Substitutions in a nanobody against a Saccharibacteria trigger factor C-terminal domain-containing protein

The surface covered by the nanobody was mostly helical, with a hydrophobic stretch of leucine, methionine and aromatic side chains bordered by acidic residues. It belonged to a trigger factor C-terminal domain-containing protein from Candidatus Saccharibacteria. All structures and outcomes described here were predicted computationally from a model's assessment of the interface, and none was measured.

The target sequence, possibly one domain of the protein, was: MEDAGNSFAASDKAMLEHFVDQLIDEKGINKTDRLRAELMEKVSDTVMTEILMNLPDYLLDKINAAYDENTASEELIEGIVRESGIDTETITKNALINFRESFLA

The starting nanobody was: EVQLVESGGGVVQPGGSLRLSCAASGFTAPPPFLYWYRQAAGIERELIARILGRGPTKYVDSVKGRFTISRDNSENTMYLQMNSLRAEDTGLYYCAAAKLGLISLEPRTYWGQGTLVTVSS

Backbone model:
Amino acid sequence: MEDAGNSFAASDKAMLEHFVDQLIDEKGINKTDRLRAELMEKVSDTVMTEILMNLPDYLLDKINAAYDENTASEELIEGIVRESGIDTETITKNALINFRESFLA
Amino acid sequence: EVQLVESGGGVVQPGGSLRLSCAASGFTAPPPFLYWYRQAAGIERELIARILGRGPTKYVDSVKGRFTISRDNSENTMYLQMNSLRAEDTGLYYCAAAKLGLISLEPRTYWGQGTLVTVSS
Repeated sequence: MEDAGNSFAASDKAMLEHFVDQLIDEKGINKTDRLRAELMEKVSDTVMTEILMNLPDYLLDKINAAYDENTASEELIEGIVRESGIDTETITKNALINFRESFLA
Repeated sequence: EVQLVESGGGVVQPGGSLRLSCAASGFTAPPPFLYWYRQAAGIERELIARILGRGPTKYVDSVKGRFTISRDNSENTMYLQMNSLRAEDTGLYYCAAAKLGLISLEPRTYWGQGTLVTVSS
């Protein structure tokens, strides 16, 4: 009954895979590995972009600096997002709703 | 497919101005990290300006106060306004965009082909 992983990426991947499979089914098009991978990338990028755009400036600077200094890690990025206090659940939900509407139109 | 195309380069006299444009296409969402780099002959490409999200800009000291990076409301085009140009500003100017995925946190960086700026009398 409980999730096996507690990592940020593992939990999000399963949710996005389910979301993408539902989109393809709703659109009624051929479900191929290529299409699933393309949609996974696009949805993943869209959600992350919305999260980043909601960060306070100084935290976005921290993320950029970490990549410039080659010190970025999943733990660091997740910590920065958590420090911000933004409602990532709502941001993600809204991004997915908007993506779905655009895809199905 | 993602493409970045620079334009606006040319030959100007010292003290002159140019406005560079970087048109982006193929992004599903506007990229959160946008950059201008320049490369003079025999030197490594250097970051000169960046704009993150909607907000913070940063510049290297040599261009601060003279160059302004901006992005339009659609976030599909980035600009570099270059004022008070000097001979040392001569070089190829590249735009770059980076994004992060939710699953993979490795940045993916895309580069334009460059536009040449020559500052000479």

Residues were numbered sequentially along each chain, without an antibody numbering scheme. Each step applied a pair of substitutions to the running best and was compared with it.

The first step, F33N with L102K, was predicted to be strongly deleterious. In CDR1, Phe33 had rested on target Leu52 and Leu60, while Leu102 in CDR3 had sat among target Phe8, Asp12, Ser44, Val47 and Met48. The variant could not be placed reliably on the target. Polar or charged groups probably suited these largely nonpolar sites poorly, although the two effects could not be separated.

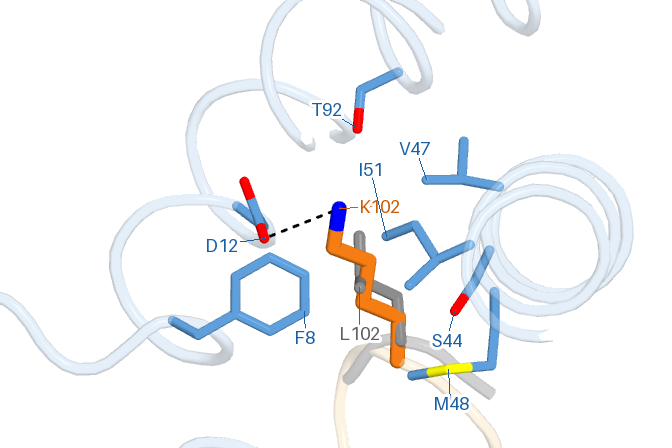
L102K near target Phe8, Asp12, Ser44, Val47 and Met48, with the old side chain in gray, the new one in orange and target residues in blue. Dashes in these pictures mark polar contacts in a single prediction; the discussion ignores those that don't recur across predictions.

With P56N and P107R, predicted affinity increased. Asn56 in CDR2 kept the proline's contact with target Asp57 and added a backbone hydrogen bond to it. In CDR3, Arg107 lay against target Tyr67 as the proline had, but also hydrogen-bonded to Asn64 and formed a salt bridge with Asp68. Arginine's long stem and charged tip plausibly suited an aromatic ring beside an acid. Both substitutions were carried forward.

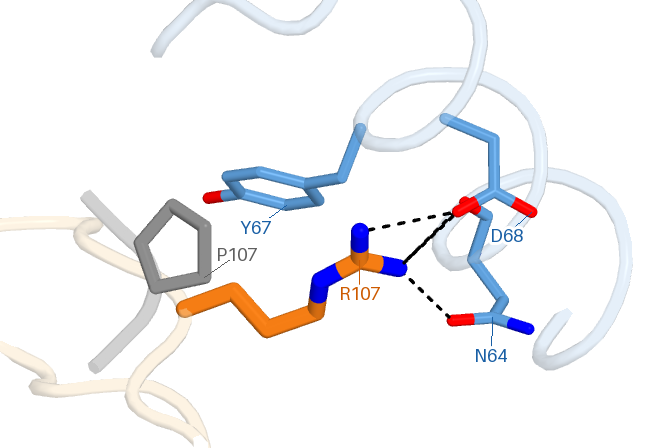
P107R beside target Asn64, Tyr67 and Asp68.

The modelled interaction became much weaker after P30K and E106Y. Binder position 30 in CDR1 only grazed target Thr49 before and after, as position 106 in CDR3 did target Tyr67. Nearby, binder Thr28 lost its hydrogen bond to target Thr46, but the contacts did not readily explain so large a decline.

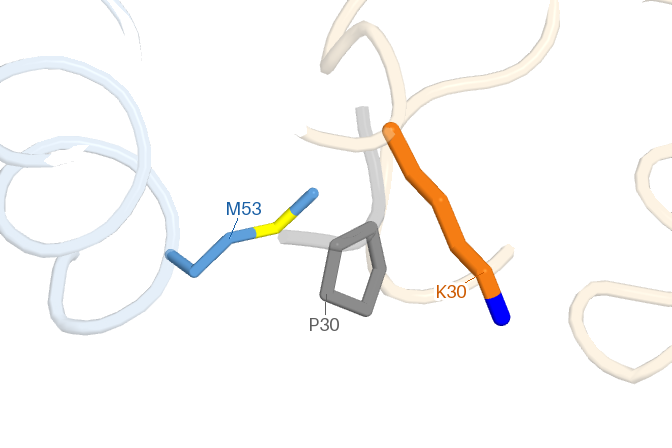
P30K shown with target Met53.

Combining L100N with R107N made the nanobody far less likely to bind, by the model. Leu100 in CDR3 had covered target Leu52 and Tyr67, and binder Arg107 had reached Asn64, Tyr67 and Asp68. No dependable bound arrangement emerged. Asparagine was presumably too polar to replace the leucine, too short to replace the arginine, or both.

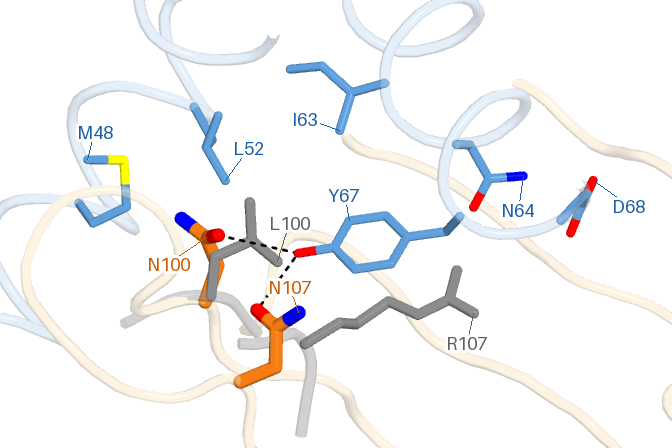
L100N and R107N among target Leu52, Asn64, Tyr67 and Asp68.

F33E and L105I were together predicted to be very harmful. Binder Phe33 had been touching target Leu60 and Asn64, and Leu105 in CDR3 had met target Phe8, Glu74 and Ile77. The position of the variant was too uncertain to interpret. Both polar replacements of Phe33 had ended this way, suggesting a need for a hydrophobic group, though neither was tested alone.

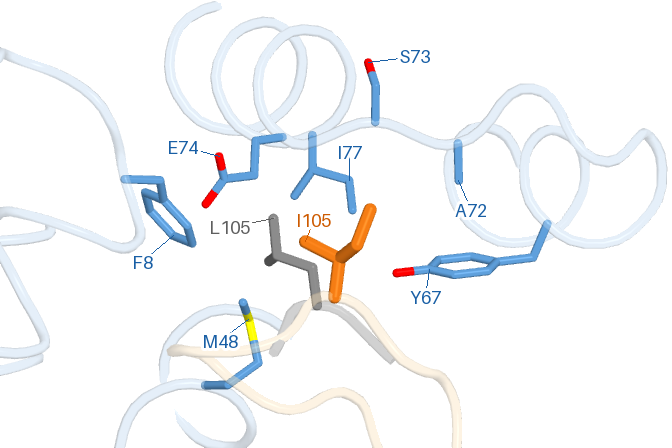
L105I near target Phe8, Tyr67, Glu74 and Ile77.

Next came A29S and P32L in CDR1, a pair predicted to be beneficial. Ser29 retained the alanine's contact with target Thr49 and gained hydrogen bonding to Asp45, a natural partner for a hydroxyl. Binder Leu32 stayed on target Leu52 and exchanged Leu60 for Met53, so remaining in nonpolar surroundings. Either change could have contributed, and both entered the running best.

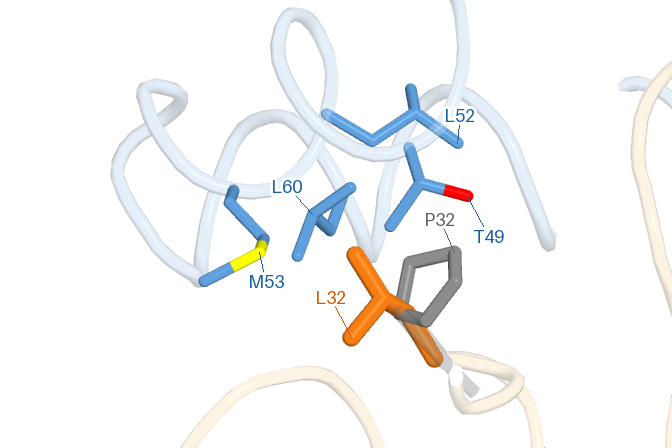
P32L beside target Thr49, Leu52, Met53 and Leu60.

After Y35R and I103Y, predicted affinity decreased sharply. Arg35 in CDR1 preserved the tyrosine's hydrogen bonding to target Asn64 and added a salt bridge to Asp68. In CDR3, where Ile103 had touched target Lys13, the tyrosine also reached Leu16, Met40 and Ser44. However, the nanobody shifted and lost contacts in CDR1 and CDR2, so accommodating the longer side chains may have cost more than they contributed.

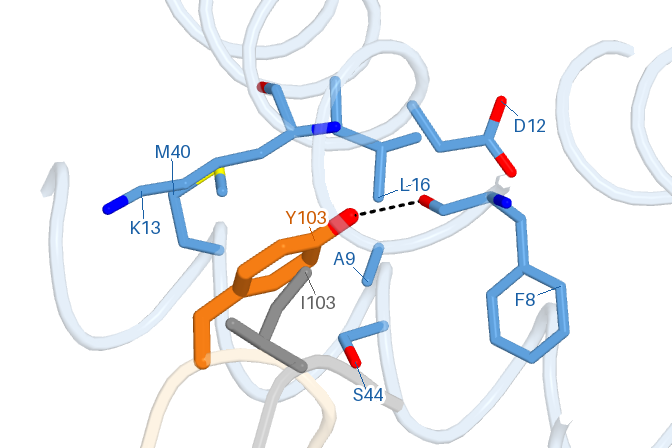
I103Y among target Lys13, Leu16, Met40 and Ser44.

P30G with L105P greatly weakened the modelled interaction. Binder position 30 remained at the margin of the interface. Pro105 kept the backbone hydrogen bond to target Tyr67 and the contact with Glu74, but no longer reached Phe8. Lost hydrophobic packing was one possible cause, and another was altered loop shape, since glycine loosens a backbone and proline constrains it.

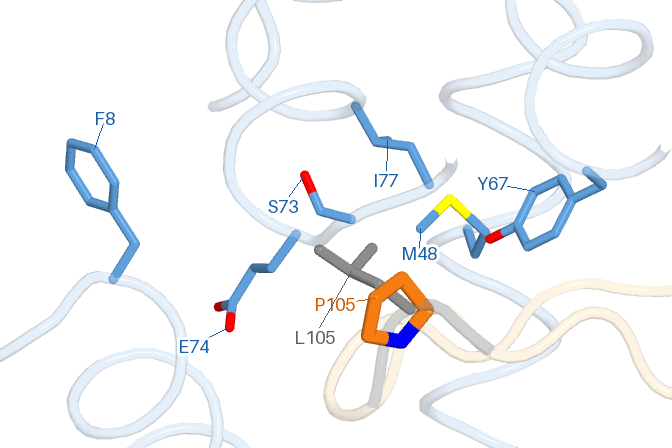
L105P near target Phe8, Tyr67 and Glu74.

The pairing of Y35N and L100Y was predicted to be highly deleterious. Binder Asn35, shorter than the tyrosine, lost the hydrogen bond to target Asn64 and found no stable partner. Binder Tyr100 kept the leucine's contacts with target Met48, Leu52 and Tyr67, added Ile63 and bonded to Asn64 itself. Binder Ser29 meanwhile lost contacts with target Asp45 and Thr49, hinting at a poorer overall fit.

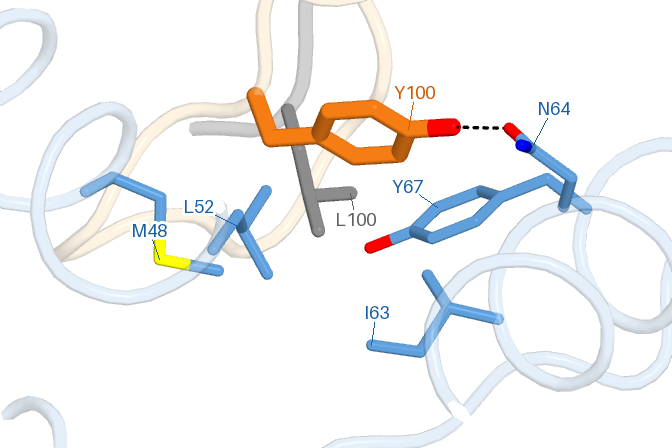
L100Y among target Met48, Leu52, Ile63, Asn64 and Tyr67.

By the model, a variant carrying R54H and L105F was much less likely to bind. In CDR2, Arg54 had hydrogen-bonded to the backbone of target Met53, whereas His54 engaged Asp57. Binder Phe105 added target Met48, Ile77 and Glu78 to the leucine's contacts, while CDR1 and CDR2 lost others. Isoleucine, proline and phenylalanine at position 105 had all accompanied large declines, which suggested that leucine's particular shape mattered.

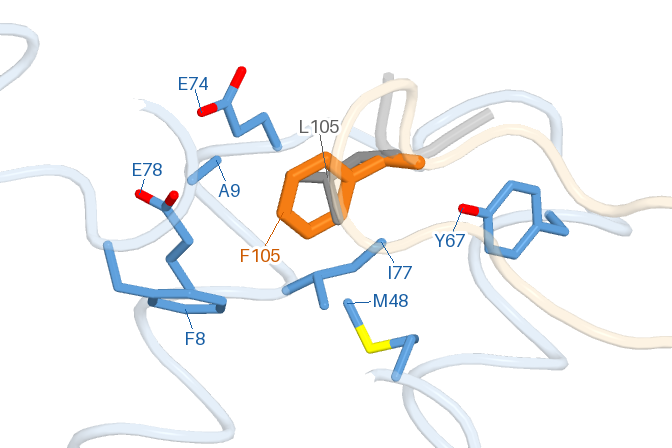
L105F near target Phe8, Met48, Tyr67, Glu74, Ile77 and Glu78.

L32P combined with L100V was predicted to be neutral, and the running best was retained. The restored binder Pro32 lay on target Leu52 and Leu60, giving up Met53. Binder Val100 met target Met48, Leu52 and Tyr67 just as leucine had, so a smaller aliphatic side chain seemed able to serve this patch.

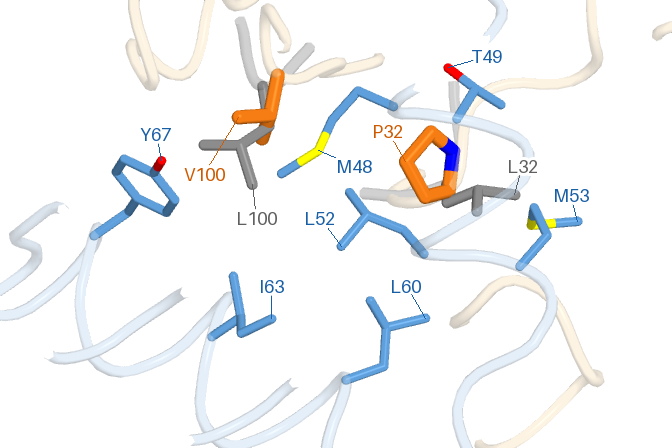
L100V and L32P with target Met48, Leu52, Met53, Leu60 and Tyr67.

Introducing Y35S and R107S decreased predicted affinity. Binder Ser35 lost the hydrogen bond to target Asn64, and binder Ser107 gave up Asn64 and Asp68 while only brushing Tyr67. The nanobody moved, its Phe33 sliding from target Leu52 and Leu60 to Ile63 and Tyr67. The serines were probably too short to reach the former polar partners.

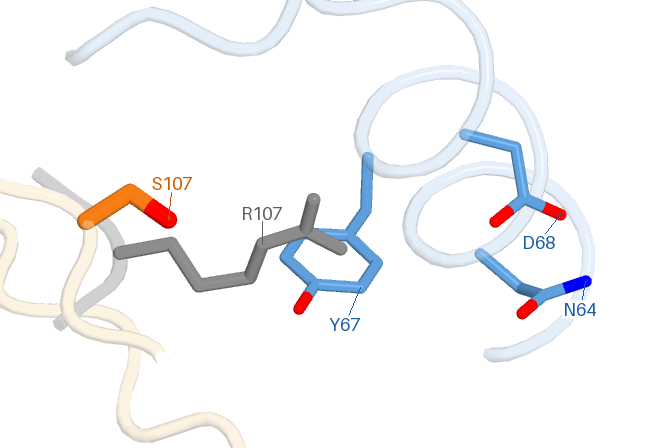
R107S beside target Asn64, Tyr67 and Asp68.

For S29R with E106D, the modelled interaction was far weaker. Binder Arg29 traded the serine's hydrogen bonds to target Asp45 for a salt bridge with Glu50 and contact with Thr46. Binder Asp106, like the glutamate, scarcely met target Tyr67. These contacts left the size of the loss unexplained, but a new salt bridge was evidently no guarantee of a better prediction.

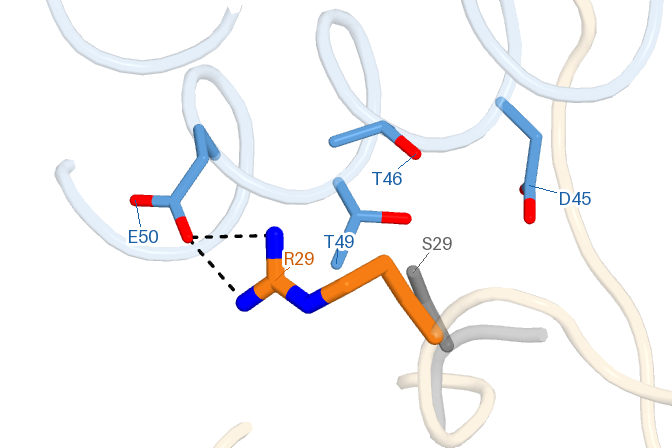
S29R near target Asp45, Thr46, Thr49 and Glu50.

The step combining K58T and R107Q was predicted to be harmful. Lys58 in CDR2 had formed a salt bridge with target Asp61, and threonine made no lasting contact. Binder Gln107 still lay on target Tyr67 but lost Asn64 and Asp68. Each substitution removed a positive charge facing an acid, a likely reason for the decline.

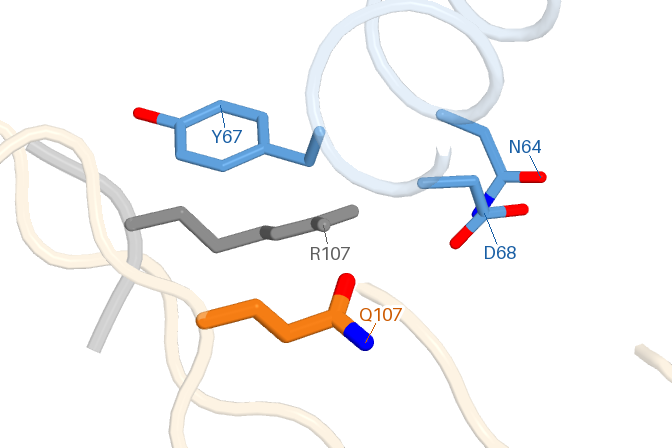
R107Q beside target Asn64, Tyr67 and Asp68.

When L32P was paired with K99I, the modelled interaction grew stronger. Binder Pro32 again exchanged target Met53 for Leu60. In CDR3, Ile99 stayed against target Asp45 but lacked the lysine's salt bridge to it and hydrogen bond to Thr49. Binder Ser29 switched its hydrogen bonding from target Asp45 to Glu50, and binder Thr28 bonded to target Thr46. The contacts at the substituted positions did not explain the gain, though a better seating of CDR1 might have. Both substitutions were kept.

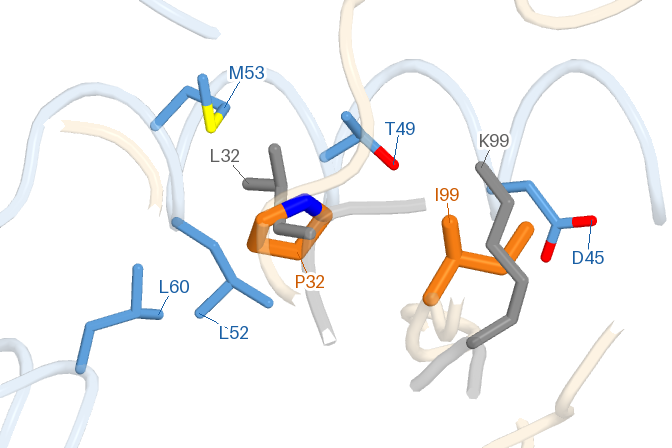
L32P and K99I with target Asp45, Thr49, Leu52, Met53 and Leu60.

L100Y together with R107Q brought a large decrease in predicted affinity. Binder Tyr100 added target Met48 to Leu52 and Tyr67, while binder Gln107 lost Asn64 and Asp68 and merely skimmed Tyr67. The decline exceeded that of the earlier R107Q variant, consistent with an additional penalty for the bulky tyrosine, although the partner substitution and background both differed.

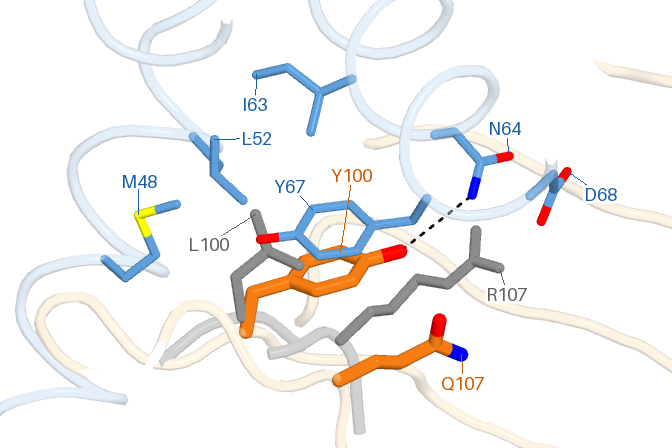
L100Y and R107Q among target Met48, Leu52, Asn64, Tyr67 and Asp68.

R54Y and L100I were predicted to be harmless but offered no clear gain, and were not retained. Binder Tyr54 kept the arginine's backbone hydrogen bond to target Asp57, touched Pro56, and bonded to the backbone of Met53 instead of Asn54 and Leu55. Binder Ile100 held target Leu52 and Tyr67 and added Met48, again suggesting tolerance of aliphatic side chains.

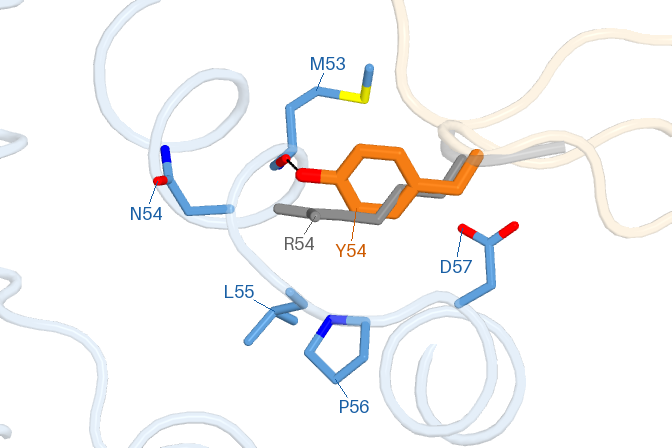
R54Y along target Met53, Asn54, Leu55, Pro56 and Asp57.

With S29A and G55D, predicted affinity was essentially unchanged, and the running best stood. Binder Ala29 lost the hydrogen bond to target Glu50 and most of its contact with Thr49. In CDR2, Asp55 placed a negative charge near target Asp57, where glycine had made a backbone hydrogen bond. Both changes looked unfavorable, and repacking of binder Pro32 and Phe33 may have compensated.

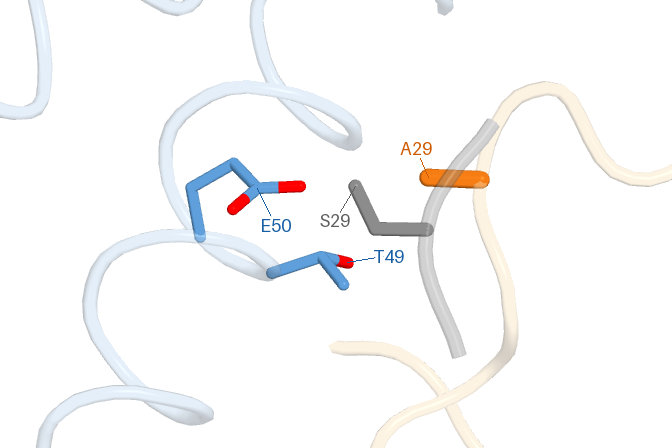
S29A beside target Thr49 and Glu50.

The best design overall carried A29S, P56N, K99I and P107R, with position 32 returned to proline. Its interface was modelled with confidence, and its predicted affinity was far higher than that of the starting nanobody.

Its sequence was: EVQLVESGGGVVQPGGSLRLSCAASGFTSPPPFLYWYRQAAGIERELIARILGRGNTKYVDSVKGRFTISRDNSENTMYLQMNSLRAEDTGLYYCAAAILGLISLERRTYWGQGTLVTVSS

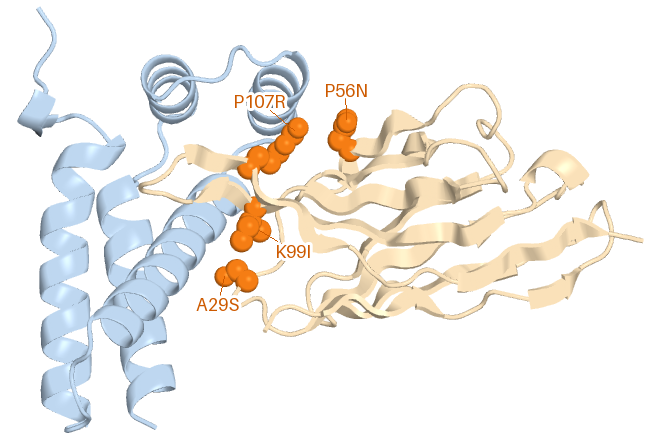
The whole final complex, with the target in pale blue, the binder in pale orange and side chains differing from the start as orange spheres.

Because substitutions came in pairs, preferences at single positions remained inferences. The predictions favored a hydrophobic center on the binder: Phe33 against target Leu60, an aliphatic residue at position 100 against target Leu52 and Tyr67, Leu102 beside target Phe8, Val47 and Met48, and Ile103 and Leu105 nearby. Around it they favored binder Tyr35 reaching target Asn64, Arg107 spanning target Asn64, Tyr67 and Asp68, and a CDR2 that offered backbone hydrogen bonds to target Asp57 and the positive charges of Arg50 and Lys58 to target Asp61. Binder position 29 appeared to prefer a small residue, position 32 accepted proline or leucine, and position 99 did not need a charge. The predictions argued against polar residues in the hydrophobic center, aromatic rings at binder positions 100, 103 and 105, and shorter side chains at 35 and 107. They also urged caution at binder Pro30 and Glu106, whose replacement accompanied large predicted losses despite their slight contact with the target.